Nanobody variants against a Rhodococcus winged helix-turn-helix regulator

The nanobody covers a mostly loop-built surface of a winged helix-turn-helix transcriptional regulator from Rhodococcus: the end of a helix, the acidic loop after it, and a second loop alongside. Every structure and outcome here is a model's prediction, not an experimental finding.

Target: MAYKYEAVATDLQHRMTWNEWAVGDQLPGIHELAAHYAVSPSVVKDAQEVLRKEGFIETRQGRGSFVVSIPEPGDMTLGIRRHLEAIRADLAEARDAVVRAERRLAELSETIV

Starting binder: EVKLVESGGGLVQPGGSLRLSCAASGRPLSDYQSGWYRQTPGKQRDLVAGISGKGVTGYGDSVKGRFTISRDNTKNTVYLQMNSLKPEDTAVYYCAAFYNNRRTRTSERYWGQGTQVTVSS

Predicted structure:
């Protein structure tokens, strides 16, 4: 399953790859992008963090986010990396949930004589 | 400097076809990412189709399967074959060329003047 922020990040990457914003351009603000994609500002922030981690944008304090590198056209591995990171995050959450459930079970088992 | 001249726009019926041409002078288009972008009044320019210097192509979602971008390096010309045209394809179509310099974090950008495509019965 793709989260909303992954879909936004993927679409922003596609738009950057084909030069809707070129290297050196400032991206639209978080609220403008949130309105464009019909998502919350926090979803846009998460999408921008994906792009920042991949090295495509950087944030300049007080000036916004800027394109610093464009993905190579036809580089499919970047989309795969994003899906892998999302799966890893899901597995971490599942692992934490299992640990919490095991603790609750252990606590209840201690109350039984 | 790259100079871009579009041609081939016009009026066409729904379901029809057009072929746009973008002749470049100054430098080889193979040194650039180039392509076609379209704009309707009150909206931003949207990707229609792009082609990299290596020949990798990409398309906007709304035109996949209907439009084909190609480049003829001997004529220094980029083409857009538009098939199965719909009224929503009506727009001004712009040819563009981009060079992105990662080392200097700058870009060169060249735009044509645009050509009108109108799809109407």
């Amino acid at each position: 399953m793709a989260y909303k922020y992954e879909a936004v990040a993927t679409d922003l990457q596609h738009r950057m790859t084909w030069n809707e914003w070129a290297v050196g351009d400032q991206l639209p603000g978080i609220h403008e992008l949130a309105a464009h994609y019909a998502v919350s500002p926090s979803v846009v922030k998460d999408a921008q963090e994906v792009l920042r981690k991949e090295g495509f944008i950087e944030t300049r304090q007080g000036r916004g986010s800027f394109v610093v590198s464009i993905p190579e056209p036809g580089d499919m591995t970047l989309g795969i990396r994003r899906h892998l990171e999302a799966i890893r995050a899901d597995l971490a959450e599942a692992r934490d949930a299992v640990v919490r459930a095991e603790r609750r079970l252990a606590e209840l088992s201690e109350t039984i004589v | 400097e790259v100079k871009l001249v579009e041609s081939g726009g016009g009026l066409v019926q729904p379901g029809g076809s057009l072929r746009l041409s973008c002749a470049a002078s100054g430098r080889p288009l193979s040194d650039y990412q180039s392509g076609w972008y379209r704009q309707t009044p009150g909206k931003q320019r949207d990707l229609v189709a792009g082609i990299s210097g290596k020949g990798v192509t990409g398309y906007g979602d709304s035109v996949k399967g209907r439009f084909t971008i190609s480049r003829d390096n001997t004529k220094n010309t980029v083409y857009l074959q538009m098939n199965s045209l719909k009224p929503e394809d009506t727009a001004v179509y712009y040819c563009a060329a981009f060079y992105n310099n990662r080392r200097t974090r700058t870009s060169e950008r060249y735009w044509g003047q645009g050509t009108q495509v109108t799809v109407s019965s």

Numbering is sequential along each chain, with no antibody scheme. Initially, binder Q33 and N100 hydrogen-bond to target N19, framework Y37 and L47 meet target W18, and CDR2 rests on target P73. CDR3 runs past target V23, its R105 and R109 forming salt bridges with target E58 and D25, respectively. Each mutant is built on the incumbent, the best design so far, and compared with it. All mutations are in the binder.

For Q33M/G53Y/R102L, we'd expect binding on par with the start's. In CDR1, M33 gives up the hydrogen bond to target N19 but lies against W18 as well as P73. Binder Y53 reaches target E72, and L102 settles on target S69. The added packing may offset the lost bond. The start remains the incumbent.

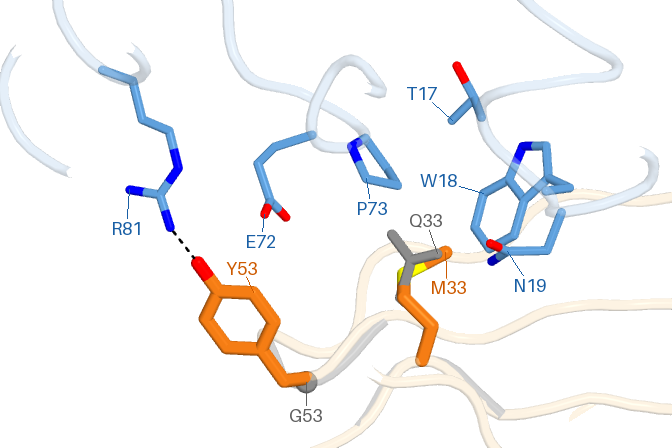
Q33M and G53Y near target W18, N19, E72 and P73, with old side chains gray, new ones orange and target residues blue. Each close-up shows one of several predicted models, with close polar atoms joined by dashes; the text counts only contacts that most of the models share.

F98N/R105F/T106M, all in CDR3, has a neutral predicted influence on binding and is not kept. N98 touches target N19 as the phenylalanine does, while F105 retains target V68 but loses the salt bridge to E58. Contacts gained elsewhere, including a hydrogen bond from binder Q33 to the target T17 backbone, may compensate.

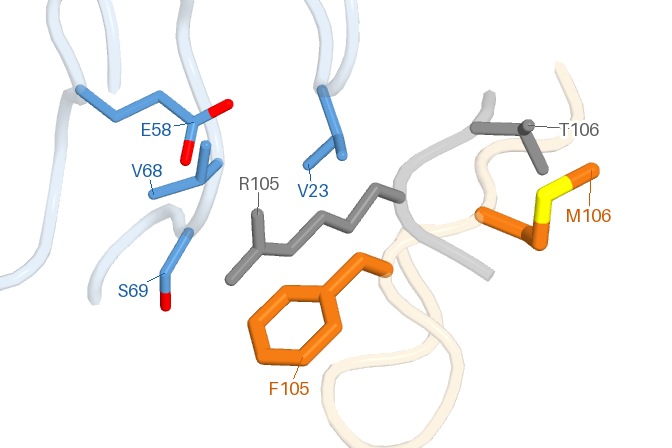
R105F and T106M beside target V23, E58, V68 and S69.

Should the binder carry S52N/G58Y/T106S, its predicted affinity falls. The mutant cannot be placed reliably, so its contacts are unknown. In the incumbent, S52 lies against target P73 and G58 grazes target W18, so larger side chains might crowd CDR2.

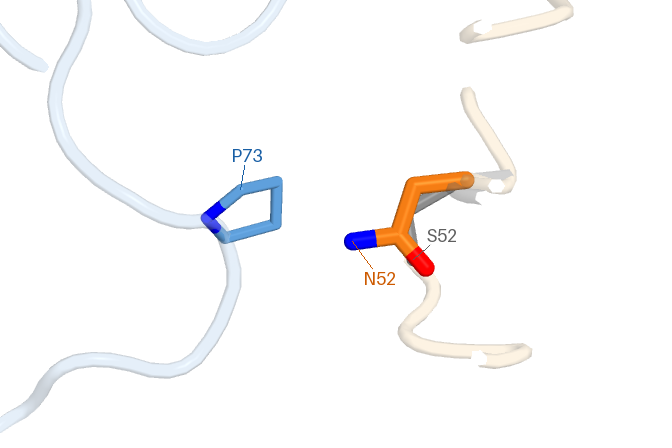
S52N beside target P73, overlaid on the incumbent's pose.

G58L/N100F/R105K underperforms the incumbent by a wide predicted margin, and it too lacks a dependable pose. Phenylalanine cannot make the side-chain hydrogen bonds that binder N100 offers target N19 and the V23 backbone. That is a plausible cost, although the other mutations may contribute.

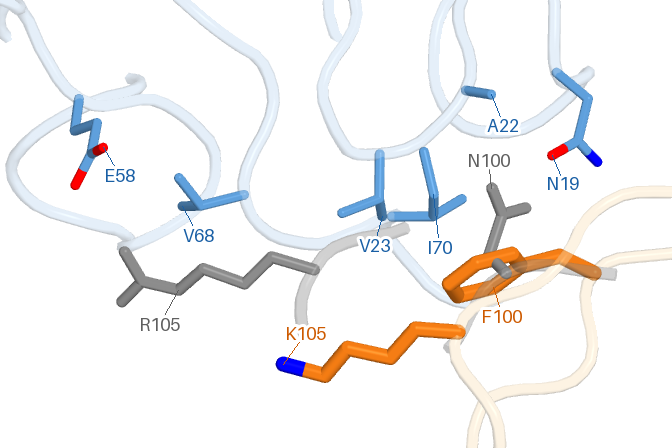
N100F and R105K with target N19, V23, E58 and V68.

With R105K alone, the binder is modelled to bind about as before, and the start stays. The lysine loses the salt bridge to target E58 and only brushes V23 and V68. That bridge therefore seems dispensable, which points to G58L, N100F or both in the previous mutant.

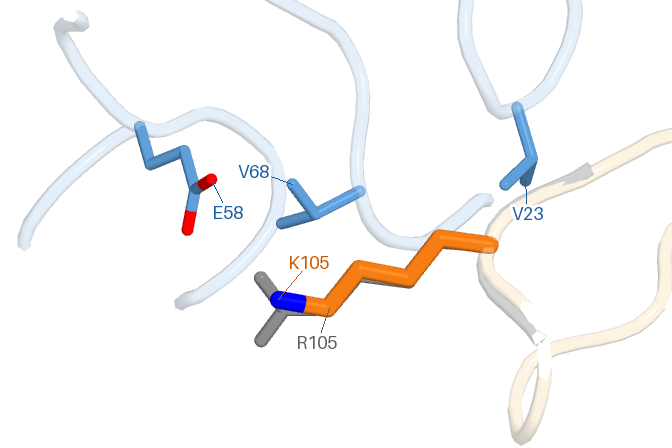
R105K among target V23, E58 and V68.

For T57V/T106S/R109K, we'd expect stronger binding, and it becomes the incumbent. V57 and S106 only skim target W18 and V23, like the threonines they replace. K109 keeps the salt bridge to target D25 but leaves A22. Elsewhere, binder R102 settles on target S69, and binder S107 gains a backbone-to-backbone hydrogen bond with target V23, suggesting a better-seated CDR3.

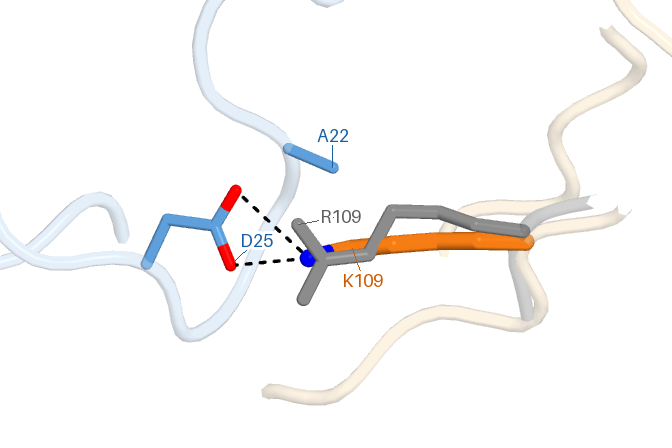
R109K beside target A22 and D25.

V56F/V57T/R102A strongly disfavors binding in the prediction, leaving no trustworthy pose. It puts a bulky ring where binder V56 meets target P73, reverts position 57, and trims the side chain lying on target S69. Their separate effects are unresolved.

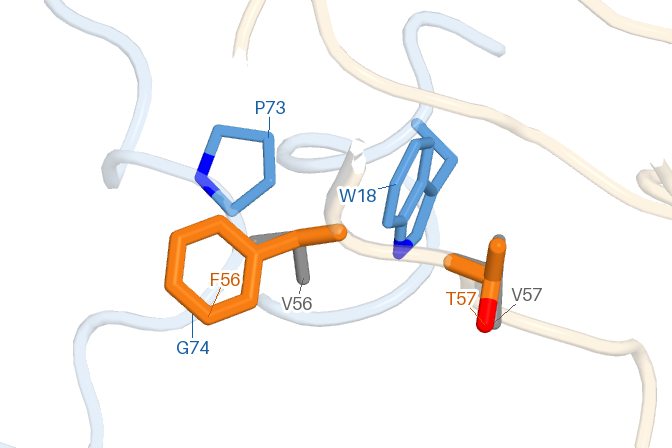
V56F and V57T near target W18, P73 and G74.

Should the binder carry D31T/S106T/K109R, its affinity is expected to fall. Position 31 has no lasting contact either way, and T106 slips off target V23. R109 hydrogen-bonds to target N19 and rests on A22, but lacks the D25 salt bridge. Binder L47 and R102 also lose their packing against target E20 and S69, so the cost may be spread across the interface.

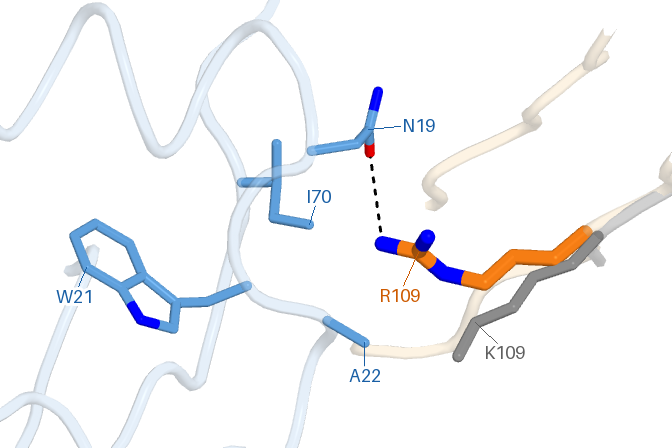
K109R with target N19, W21, A22 and I70, the incumbent overlaid on the mutant's pose.

S52M/V56D/N101Y is predicted to trail the incumbent by a long way. Both CDR2 residues resting on target P73 change, one growing and one taking a charge, while a large ring replaces binder N101 near target V23. Without a reliable pose, the contacts cannot say which matters.

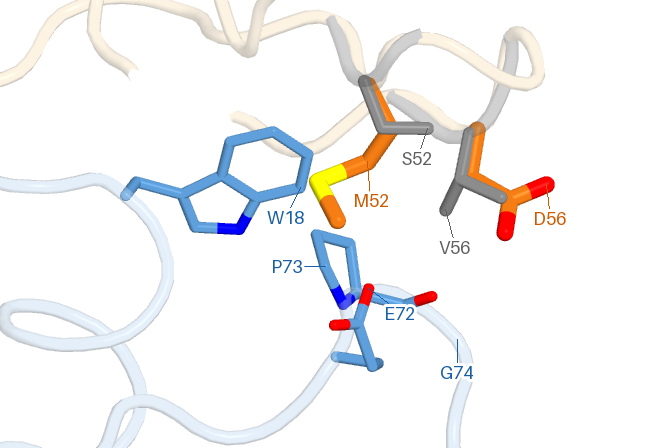
S52M and V56D near target W18, E72, P73 and G74, overlaid on the incumbent's pose.

Once K109R is made alone, the binder is modelled to bind more loosely. Arginine trades the salt bridge with target D25 for packing on A22 and a hydrogen bond to the N19 backbone. Binder R102 leaves target S69, and binder S107 loses its backbone pairing with target V23. In this background, lysine seems better placed to reach the aspartate while keeping CDR3 seated.

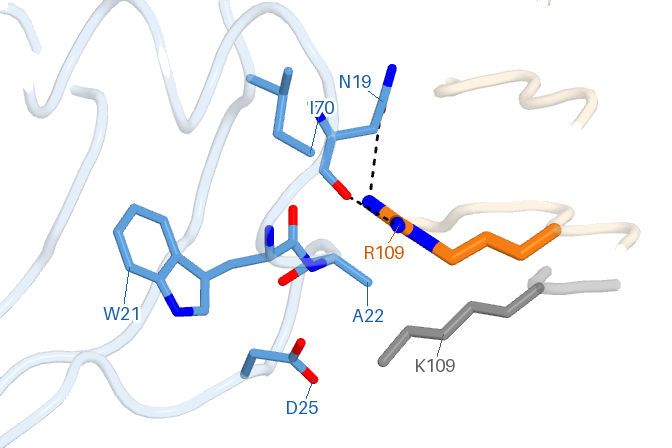
K109R among target N19, W21, A22 and D25.

For V56D/F98T/R102N, we'd expect stronger binding, and all three mutations carry forward. N102 still lies on target S69, and its short amide adds hydrogen bonds to S69 and the I70 backbone. T98 maintains contact with target N19, while D56 sits only lightly against target W18, P73 and G74. Binder Q33 gains packing on target W18, and binder Y37 on target N19 and E20. The new hydrogen bonds are a likely contributor, though no mutant isolates them.

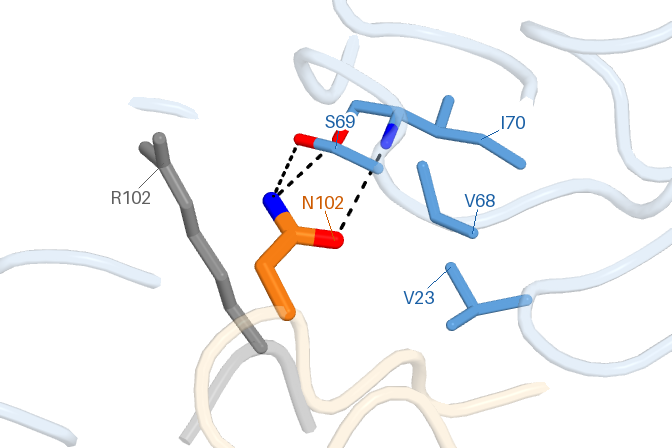
R102N beside target V68, S69 and I70, the parent binder overlaid on the mutant's pose.

D56N, in CDR2, is predicted to disfavor binding. Asparagine keeps the light touch on target W18 and G74 but not P73, while binder S52 and S107 actually gain packing. The contacts do not explain the drop. Since the two side chains are similar in shape, the negative charge may matter.

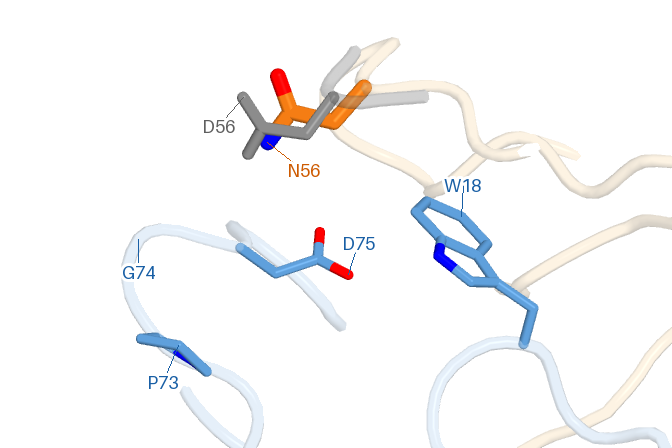
D56N near target W18, P73, G74 and D75.

Should the binder carry K54E/N102A/S106G, its computed affinity falls sharply. A102 loses the hydrogen bonds and packing at target S69 and I70. E54 loses the lysine's faint contact with target G74 and D75, perhaps repelled by the aspartate. G106 still grazes target V23 but could loosen CDR3. The loss at 102 is the most visible, though all three may contribute.

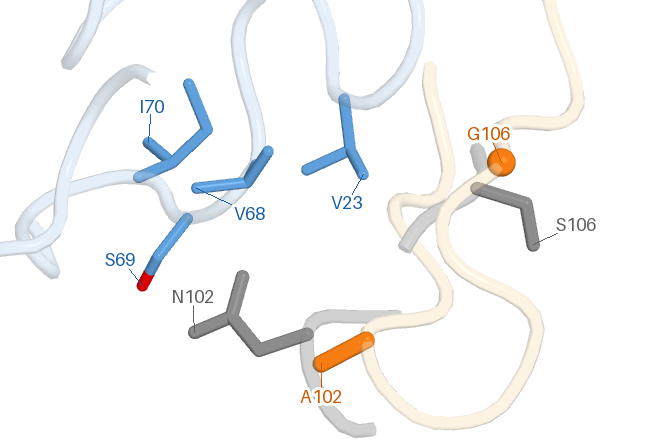
N102A and S106G with target V23, V68, S69 and I70.

S30F/G53E/D56Y underperforms the incumbent in the prediction. Positions 30 and 53 make no stable contact before or after, while Y56 lies more fully on target P73 and G74 than the aspartate does. That packing apparently fails to repay the loss of D56 or some cost of the other mutations.

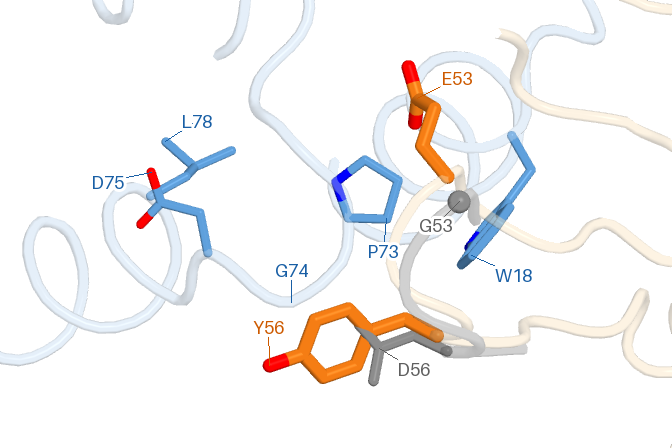
D56Y and G53E near target W18, P73, G74 and D75.

With R27D/D56M/G58I in place, the binder is expected to bind far more loosely, and no convincing pose emerges. R27D reverses a charge outside the contact surface, D56M removes the aspartate, and G58I adds a branched side chain close to target H14 and W18. Crowding there would fit the G58Y and G58L mutants too.

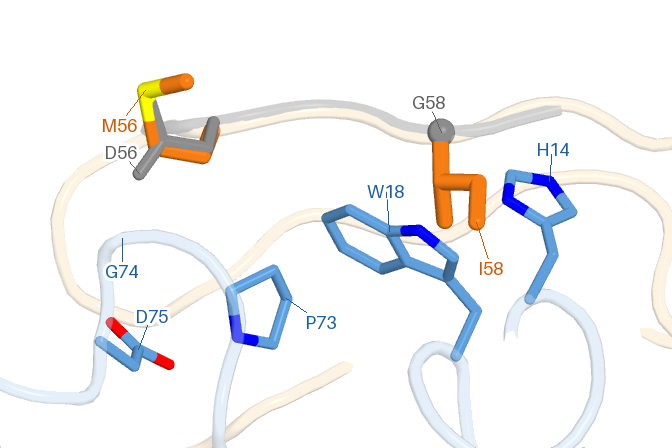
D56M and G58I near target H14, W18 and P73, overlaid on the incumbent's pose.

For K109R on the present incumbent, we'd expect stronger binding, and the mutation is kept. Here arginine preserves the lysine's salt bridge with target D25 and its contact with A22, while adding packing on N19 and a hydrogen bond to that residue's backbone. Earlier, the same mutation gives up D25. The intervening V56D/F98T/R102N apparently lets the broad guanidinium group reach both partners.

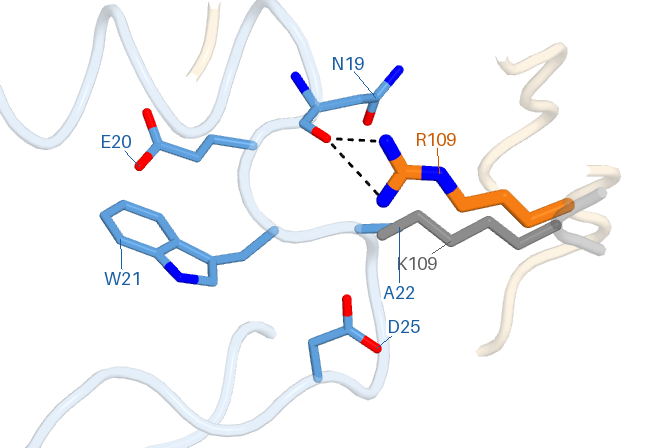
K109R among target N19, E20, W21, A22 and D25.

This mutant is the best overall, with a confidently modelled interface and predicted binding far better than the start's. Its net mutations are V56D/T57V/F98T/R102N/T106S, position 109 having returned to arginine.

Final binder: EVKLVESGGGLVQPGGSLRLSCAASGRPLSDYQSGWYRQTPGKQRDLVAGISGKGDVGYGDSVKGRFTISRDNTKNTVYLQMNSLKPEDTAVYYCAATYNNNRTRSSERYWGQGTQVTVSS

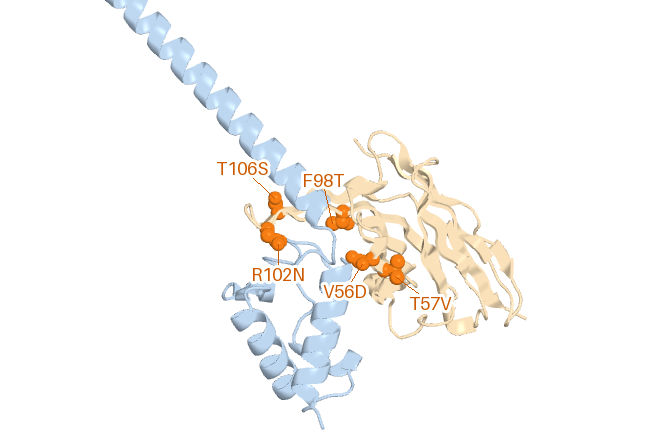
The whole complex, target pale blue and binder pale orange, with side chains that differ from the start as orange spheres.

The predictions favor a binder that lines the target's W18 to D25 stretch with hydrogen bonds, many of them to backbone. Binder Q33, Y37 and L47 gather around target W18, N19 and E20, while N100 and S107 offer small polar groups to the target V23 backbone. The preferred design has a short amide at 102 for target S69 and I70, and aspartate rather than asparagine at 56. Position 109 wants a positive side chain that reaches target D25, with the choice of lysine or arginine depending on the rest of the binder. Positions 98 and 105 look more tolerant, and the salt bridge to target E58 appears optional.

The predictions argue against enlarging binder S52 or G58, putting a ring at 100, or cutting 102 to alanine, although each of those warnings rests on combined mutations. Overall, they favor well-placed polar contacts from CDR3 over added bulk in CDR2.